# Tuning a nanobody against a SiaC family protein

Target sequence: MEDLFVQGTDSLPNISFRISGELKITGRALPEDANAFFRPLLDWLRDFSADEINIEFNLDYFNTSVSKQLLDMFKIIEGNPANKVINIKWMYEDGDDEMLESGEIYSEMLKRFHFTFHKYAEIIE

Starting nanobody: QVQLQESGGGLVQAGGSLRLSCAASGRTSNFDVMGWFRQAPGKEREFVTAIIIDYDITNYADSVKGRFTISRDNAKNTAYLQMNSLKPEDTAVYYCAGVEFSDGGRGILTLYWGQGTQVTVSS

Predicted starting complex, target first:
């Protein structure tokens, strides 16, 4: 199996899933069909395993359909016993309490994940 | 107000079974995820199981796999936990949990907790 890369757009995230266990999802997620966008990512993750997985999660916006797909994605990773250690950096902009709170709710549902929360500076206009 | 009400707890001998129910009520009762947590005296609350309603995706804590089964009845907005082959270690207060997505266009999550129901497994 090979690394999975998806180049993002203004409304689609950048995806960098490496067979090494370094997984990144960054940008903004507003796909017209979240199921269709996420299906190849979920299929890749079903075939994938690593002793240590390090996830960088840095979405500044995602809609309800994406939030359901993200839970499916995380549960696929968690449900594979070959994945020994699962770390996730949940990144959020300073002042974005809603993004932080969403990460905390995911952490309650994902017992095998080691969540760390990483605040970054607000972009000042 | 969204409310979660557990029922079906009680005292049972080791090796026995119980079925817990969690009925959701209130003005907004559309949960996207329903699940069960438990808390034994002097311990932190721990995950037991959850079901993602739209996809029928379930996950179980290792300590309950093969013994516990989560199911749902969307028409009644109710989740169930069938607990078989109960052990004294399963003694805890069992909490129903529900996750709801915001209508504001952003996929913000809200977590709701029930009041809890006691399960006691005697040796």
């Amino acid at each position: 199996m090979e690394d999975l890369f998806v180049q993002g757009t203004d409304s689609l995230p950048n995806i960098s899933f490496r067979i090494s266990g370094e997984l990144k999802i960054t940008g903004r997620a507003l796909p017209e069909d979240a199921n269709a966008f996420f299906r190849p990512l979920l299929d890749w993750l079903r075939d994938f395993s690593a002793d240590e997985i390090n996830i960088e999660f840095n979405l500044d916006y995602f809609n309800t359909s994406v939030s359901k797909q993200l839970l499916d994605m995380f549960k696929i990773i968690e449900g594979n016993p070959a994945n020994k250690v699962i770390n996730i950096k949940w990144m959020y902009e300073d002042g974005d309490d809603e993004m932080l709170e969403s990460g905390e709710i995911y952490s309650e549902m994902l017992k095998r994940f080691h969540f760390t929360f990483h605040k970054y500076a607000e972009i000042i206009e | 107000q969204v409310q979660l009400q557990e029922s079906g707890g009680g005292l049972v001998q080791a090796g026995g079974s119980l079925r817990l129910s969690c009925a959701a009520s209130g003005r907004t009762s559309n949960f996207d995820v329903m699940g069960w947590f438990r808390q034994a005296p002097g311990k932190e609350r721990e995950f037991v199981t959850a079901i993602i309603i739209d996809y029928d995706i379930t996950n179980y804590a290792d300590s309950v796999k093969g013994r516990f089964t989560i199911s749902r009845d969307n028409a009644k907005n109710t989740a169930y936990l069938q607990m078989n082959s109960l052990k004294p270690e399963d003694t805890a207060v069992y909490y129903c949990a529900g996750v709801e997505f915001s209508d504001g266009g952003r996929g913000i999550l809200t977590l709701y907790w029930g009041q809890g129901t006691q399960v006691t497994v005697s040796s």

The target is a SiaC family regulatory phosphoprotein domain-containing protein from Bacteroidota. The site includes one helical stretch from T64 to K75, another from E98 to M109, and loop residues D60 to F62 and D96. The nanobody's CDR1 and CDR2 loops face the first stretch, while CDR3 reaches both.

Nothing is measured in a lab: the structures are computed, and each outcome is a prediction of how well the chains fit. Numbering is sequential along each chain, with no antibody scheme. Every swap is in the nanobody, and each round modifies the current lead, the best design so far.

## CDR3 and a neighbour in CDR2

The first round makes two CDR3 swaps, F to L at position 101 and G to N at position 107. What happens? The pair is predicted to be harmful and is dropped. The binder's F101 lies against target T64, S67 and K68, and its G107 forms a backbone hydrogen bond with target F62. The variant has no reliable placement, so neither swap can be singled out.

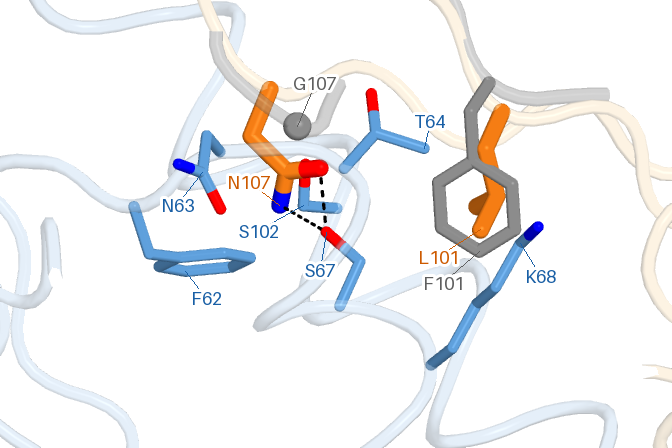
G to N at 107 and F to L at 101 near target F62, T64, S67 and K68, with old side chains gray, new ones orange and target residues blue. Each close-up shows one of several predicted models, with close polar atoms joined by dashes; the description keeps to bonds found in a majority of the models.

What about D to G at position 54, in CDR2, with L to G at position 111, in CDR3? This is a poorer predicted binder, and the starting design stays. Glycine has no side chain to replace the salt bridge from 54 to target K68, or the packing of 111 against target I105 and E108. Either loss could matter, but the modelled complex is too uncertain to tell.

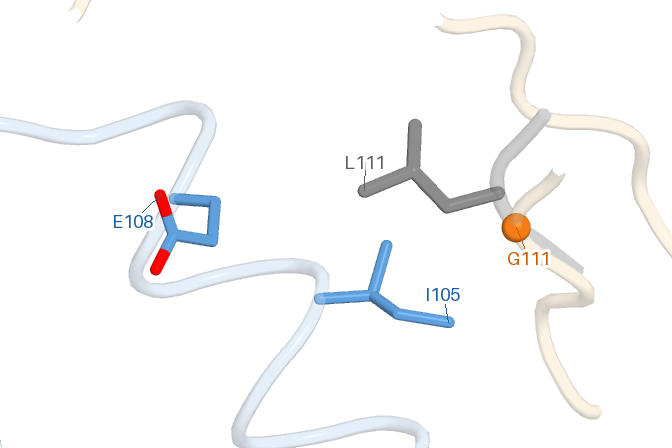
L to G at 111 beside target I105 and E108.

How does CDR3 take F to V at position 101 and I to L at position 108? The variant is predicted to bind more tightly and becomes the current lead. Valine keeps target T64 and S67 but gives up K68, while leucine adds target S102 to the existing contact with E98. The loop's backbone bonds change too: binder R106 and G107 release target Y61 and F62, and G107 bonds to target S67. The loop may sit better this way, though the swaps share the credit.

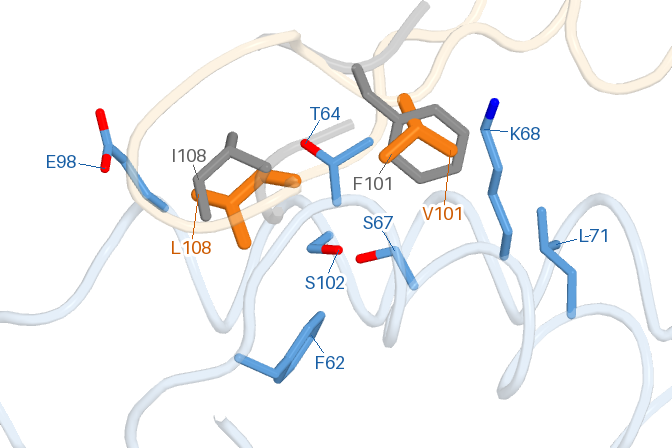
F to V at 101 and I to L at 108 among target T64, S67, K68, E98 and S102.

What follows from G to E at position 104 and L to V at position 111, both in CDR3? They are predicted to impair binding severely and are discarded, with no dependable complex to inspect. In the current lead, 104 only grazes target T64, and 111 rests on target I105 and E108. Glutamate might restrict a flexible turn, or valine might be too short to reach the helix.

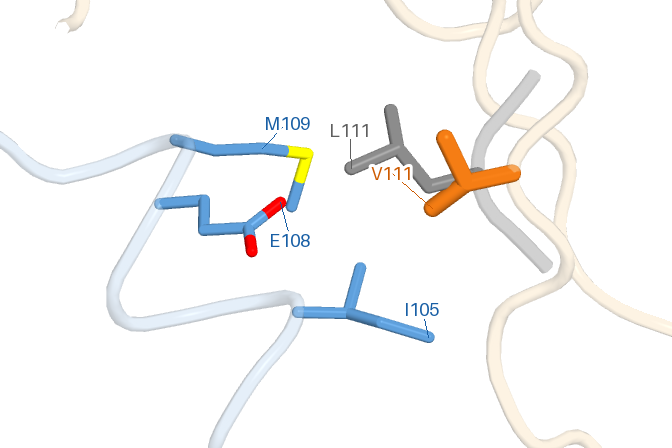
L to V at 111 near target I105, E108 and M109.

## CDR2 and the middle of CDR3

What does Y to S at position 55, in CDR2, do alone? It is predicted to be helpful and is carried forward. Tyrosine hydrogen-bonds to target Q69 and leans on D72, whereas serine hydrogen-bonds directly to D72. Binder I57 also gains target I76, while binder V33 loses target M109. A small hydroxyl side chain plausibly suits the acidic D72 better than a bulky ring does.

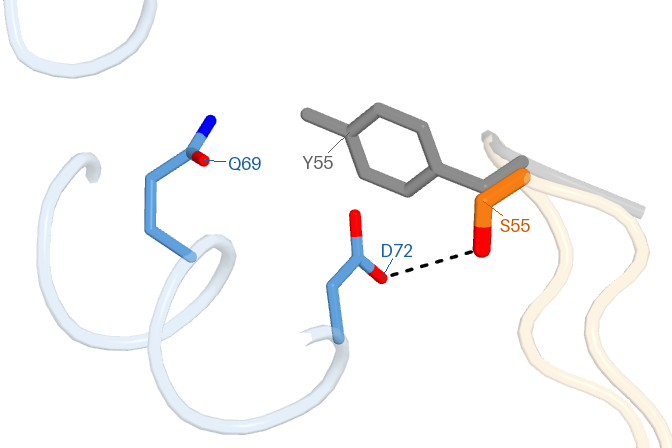
Y to S at 55 beside target Q69 and D72.

Next come I to T at position 57, in CDR2, and L to M at position 108. How do they compare? The result is predicted to bind more weakly and is set aside. Isoleucine covers target D72, K75 and I76, but the smaller, more polar threonine only brushes D72. Methionine keeps leucine's contacts with target E98 and S102, and the backbone bonds to target Y61 and F62 return. Lost packing at 57 is the likelier cause, although it is not tested alone.

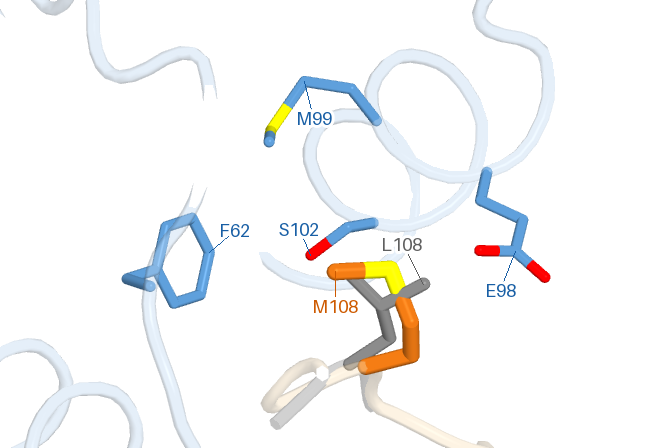
L to M at 108 near target F62, E98, M99 and S102.

What is the effect of G to N at position 107 by itself? It is predicted to be very harmful, so glycine stays. The backbone of G107 bonds to target S67, and with asparagine no convincing complex emerges. The loop probably needs glycine's small size or backbone freedom here. This swap could also account for the first round's result.

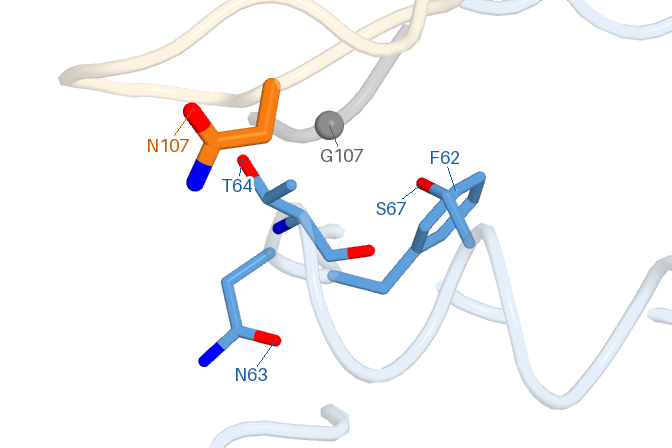
G to N at 107 beside target F62, N63, T64 and S67.

Suppose two starting residues return, through S to Y at position 55 and V to F at position 101. What then? This is a much poorer predicted binder, and the current lead stands. Serine's bond to target D72 and valine's packing on target T64 and S67 give way to an uncertain placement. Both rings are accommodated in the starting design, so their effect may depend on the leucine now at 108.

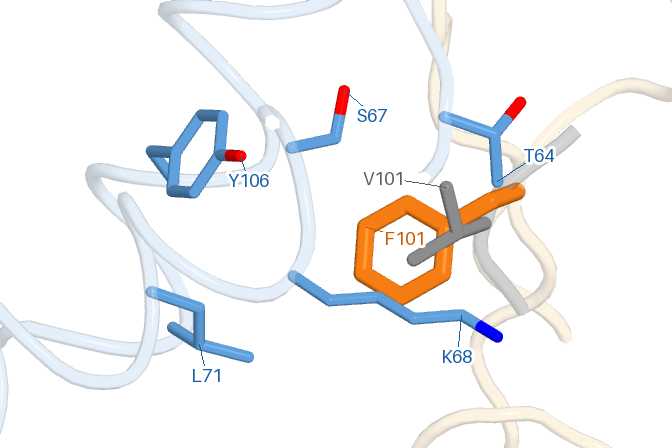
V to F at 101 near target T64, S67, K68 and L71.

## CDR1 and the side chains of CDR3

How do V to L at position 33, in CDR1, and D to E at position 103, in CDR3, fare? Together they are predicted to improve binding, and both are kept. Leucine packs on target L71, as valine does. Glutamate skims target K68 as well as T64, and binder G104 gains a backbone hydrogen bond to T64. That bond may help, but these modest changes do not reveal which swap matters.

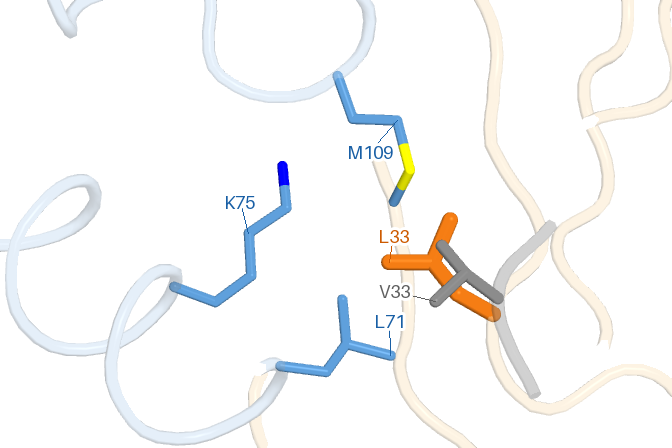
V to L at 33 near target L71, K75 and M109.

What comes of V to I at position 101 with L to F at position 108? This better predicted binder takes over as the current lead. Going into the round, valine touches target T64 and K68, and isoleucine adds S67. Leucine touches only target E98, while phenylalanine spreads across F62, E98, M99 and S102. Both swaps seem to fill available space, with the ring finding nonpolar partners in target F62 and M99.

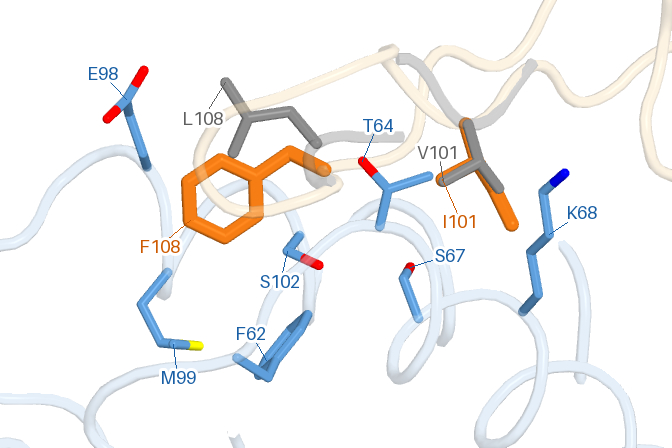
V to I at 101 and L to F at 108 among target F62, T64, S67, K68, E98, M99 and S102.

And I to F at position 101, with nothing else changed? It is predicted to impair binding sharply and is not kept. The ring retains target T64, S67 and K68 and adds L71, while binder N59 gains packing on target K75. However, binder G104 loses its bond to target T64, binder F108 leaves target F62, and framework F37 leaves target K111. The extra bulk appears to gain local contact by displacing other parts of the interface.

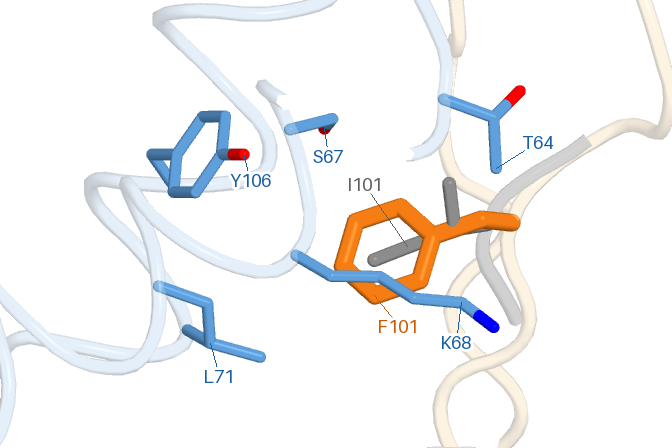
I to F at 101 near target T64, S67, K68, L71 and Y106.

## Across the three loops

Where do S to Y at position 55 and S to N at position 102, in CDR3, leave the design? It is predicted to bind far more weakly, so both serines remain. Tyrosine trades the hydrogen bond to target D72 for packing, while 102 keeps its backbone bond to target T64. Binder N59 gains packing on target K75, and framework F37 loses target K111. The earlier single swap at 55 makes tyrosine the main suspect, without clearing asparagine.

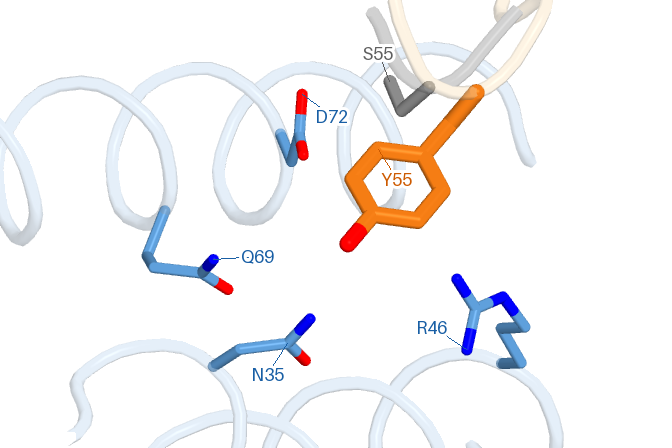
S to Y at 55 near target Q69 and D72.

What happens with N to L at position 59, in CDR2, and I to L at position 101? The pair is predicted to be highly harmful and is dropped. Leucine's side chain cannot reproduce asparagine's hydrogen bond to the backbone of target K75. At 101, it branches farther from the backbone than isoleucine and may fit differently against target T64, S67 and K68. With no trustworthy complex, both explanations remain guesses.

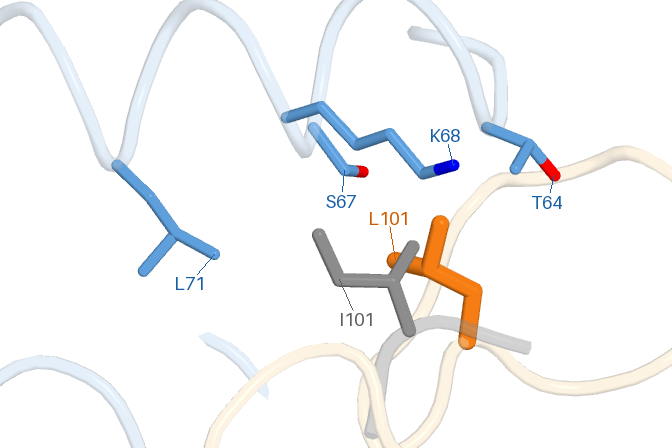
I to L at 101 beside target T64, S67, K68 and L71.

How does G to N at position 107 behave alongside L to F at position 111? The variant is a far poorer predicted binder and is left behind. In the current lead, G107 bonds to target S67, and L111 packs on target I105, E108 and M109. The variant cannot be placed reliably. Since asparagine at 107 is already damaging alone, the round says little about phenylalanine at 111.

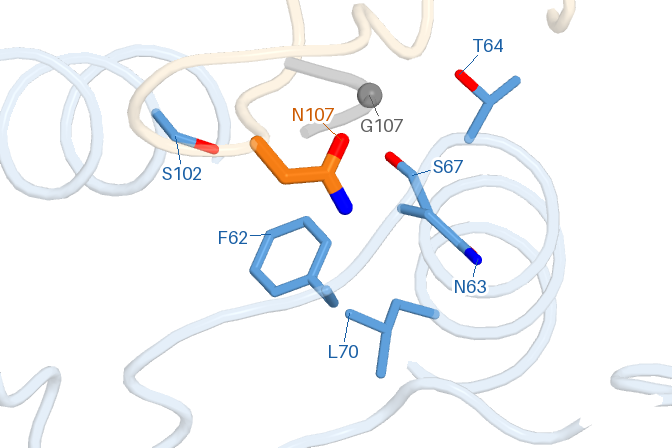
G to N at 107, with the variant laid onto the earlier design's pose, near target F62, N63, T64 and S67.

What about D to E at position 32, in CDR1, and R to T at position 106, in CDR3? They are predicted to impair binding greatly, and neither is adopted. Position 32 exchanges its salt bridge to target K68 for packing on L71. Arginine at 106 bonds to the backbone of target D60, packs on Y61 and pairs with D96, whereas threonine makes only a backbone bond to target T64. Binder I52 slips from target L71 and D72 toward L110, and binder D54 gains a salt bridge to target K75. Losing two charge pairs may let the nanobody slide.

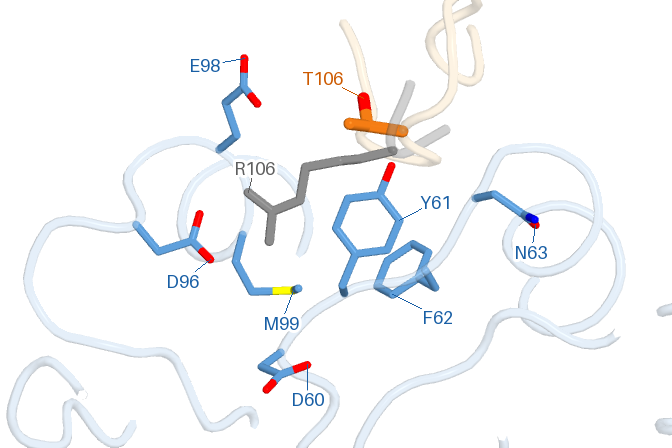
R to T at 106 near target D60, Y61, D96 and E98.

What results from S to Y at position 55 with I to V at position 101? The variant is predicted to bind much more weakly, and the current lead is retained. Valine keeps isoleucine's contacts with target T64, S67 and K68. Tyrosine again packs on target D72 in place of hydrogen-bonding, and binder N59 loses its bond to target K75. This points toward 55, though the shorter side chain at 101 may contribute.

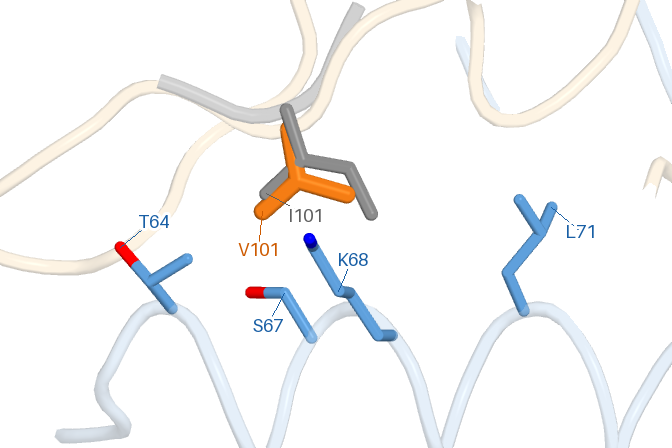
I to V at 101 beside target T64, S67, K68 and L71.

## What this target wants from a binder

The best design is the one from round ten: QVQLQESGGGLVQAGGSLRLSCAASGRTSNFDLMGWFRQAPGKEREFVTAIIIDSDITNYADSVKGRFTISRDNAKNTAYLQMNSLKPEDTAVYYCAGVEISEGGRGFLTLYWGQGTQVTVSS

It carries L33, S55, I101, E103 and F108 in place of the starting residues. It is a much better predicted binder than the start, and its interface is modelled with confidence.

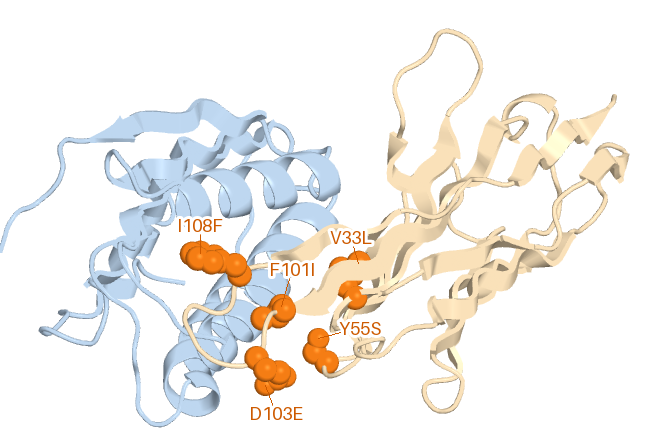
The whole final complex, with the target pale blue, the binder pale orange and side chains that differ from the start as orange spheres.

The predictions favor a closely fitted CDR3. Single swaps support glycine over asparagine at binder position 107, by target S67, and isoleucine over phenylalanine at 101, against target T64, S67 and K68. In CDR2, they support serine over tyrosine at 55, where a small hydrogen-bond donor meets target D72.

Paired swaps give less certain support for nonpolar packing: binder F108 against target F62 and M99, binder L111 against target I105 and M109, binder I57 against target I76, and binder L33 against target L71. They also favor keeping the binder's polar anchors, with D32 and D54 at target K68, R106 at target D96, and N59 at the backbone of target K75.

The changes to avoid, according to these predictions, are rings at 55 or 101 in the refined interface, asparagine at 107, and probably shorter side chains at 57, 106 or 111.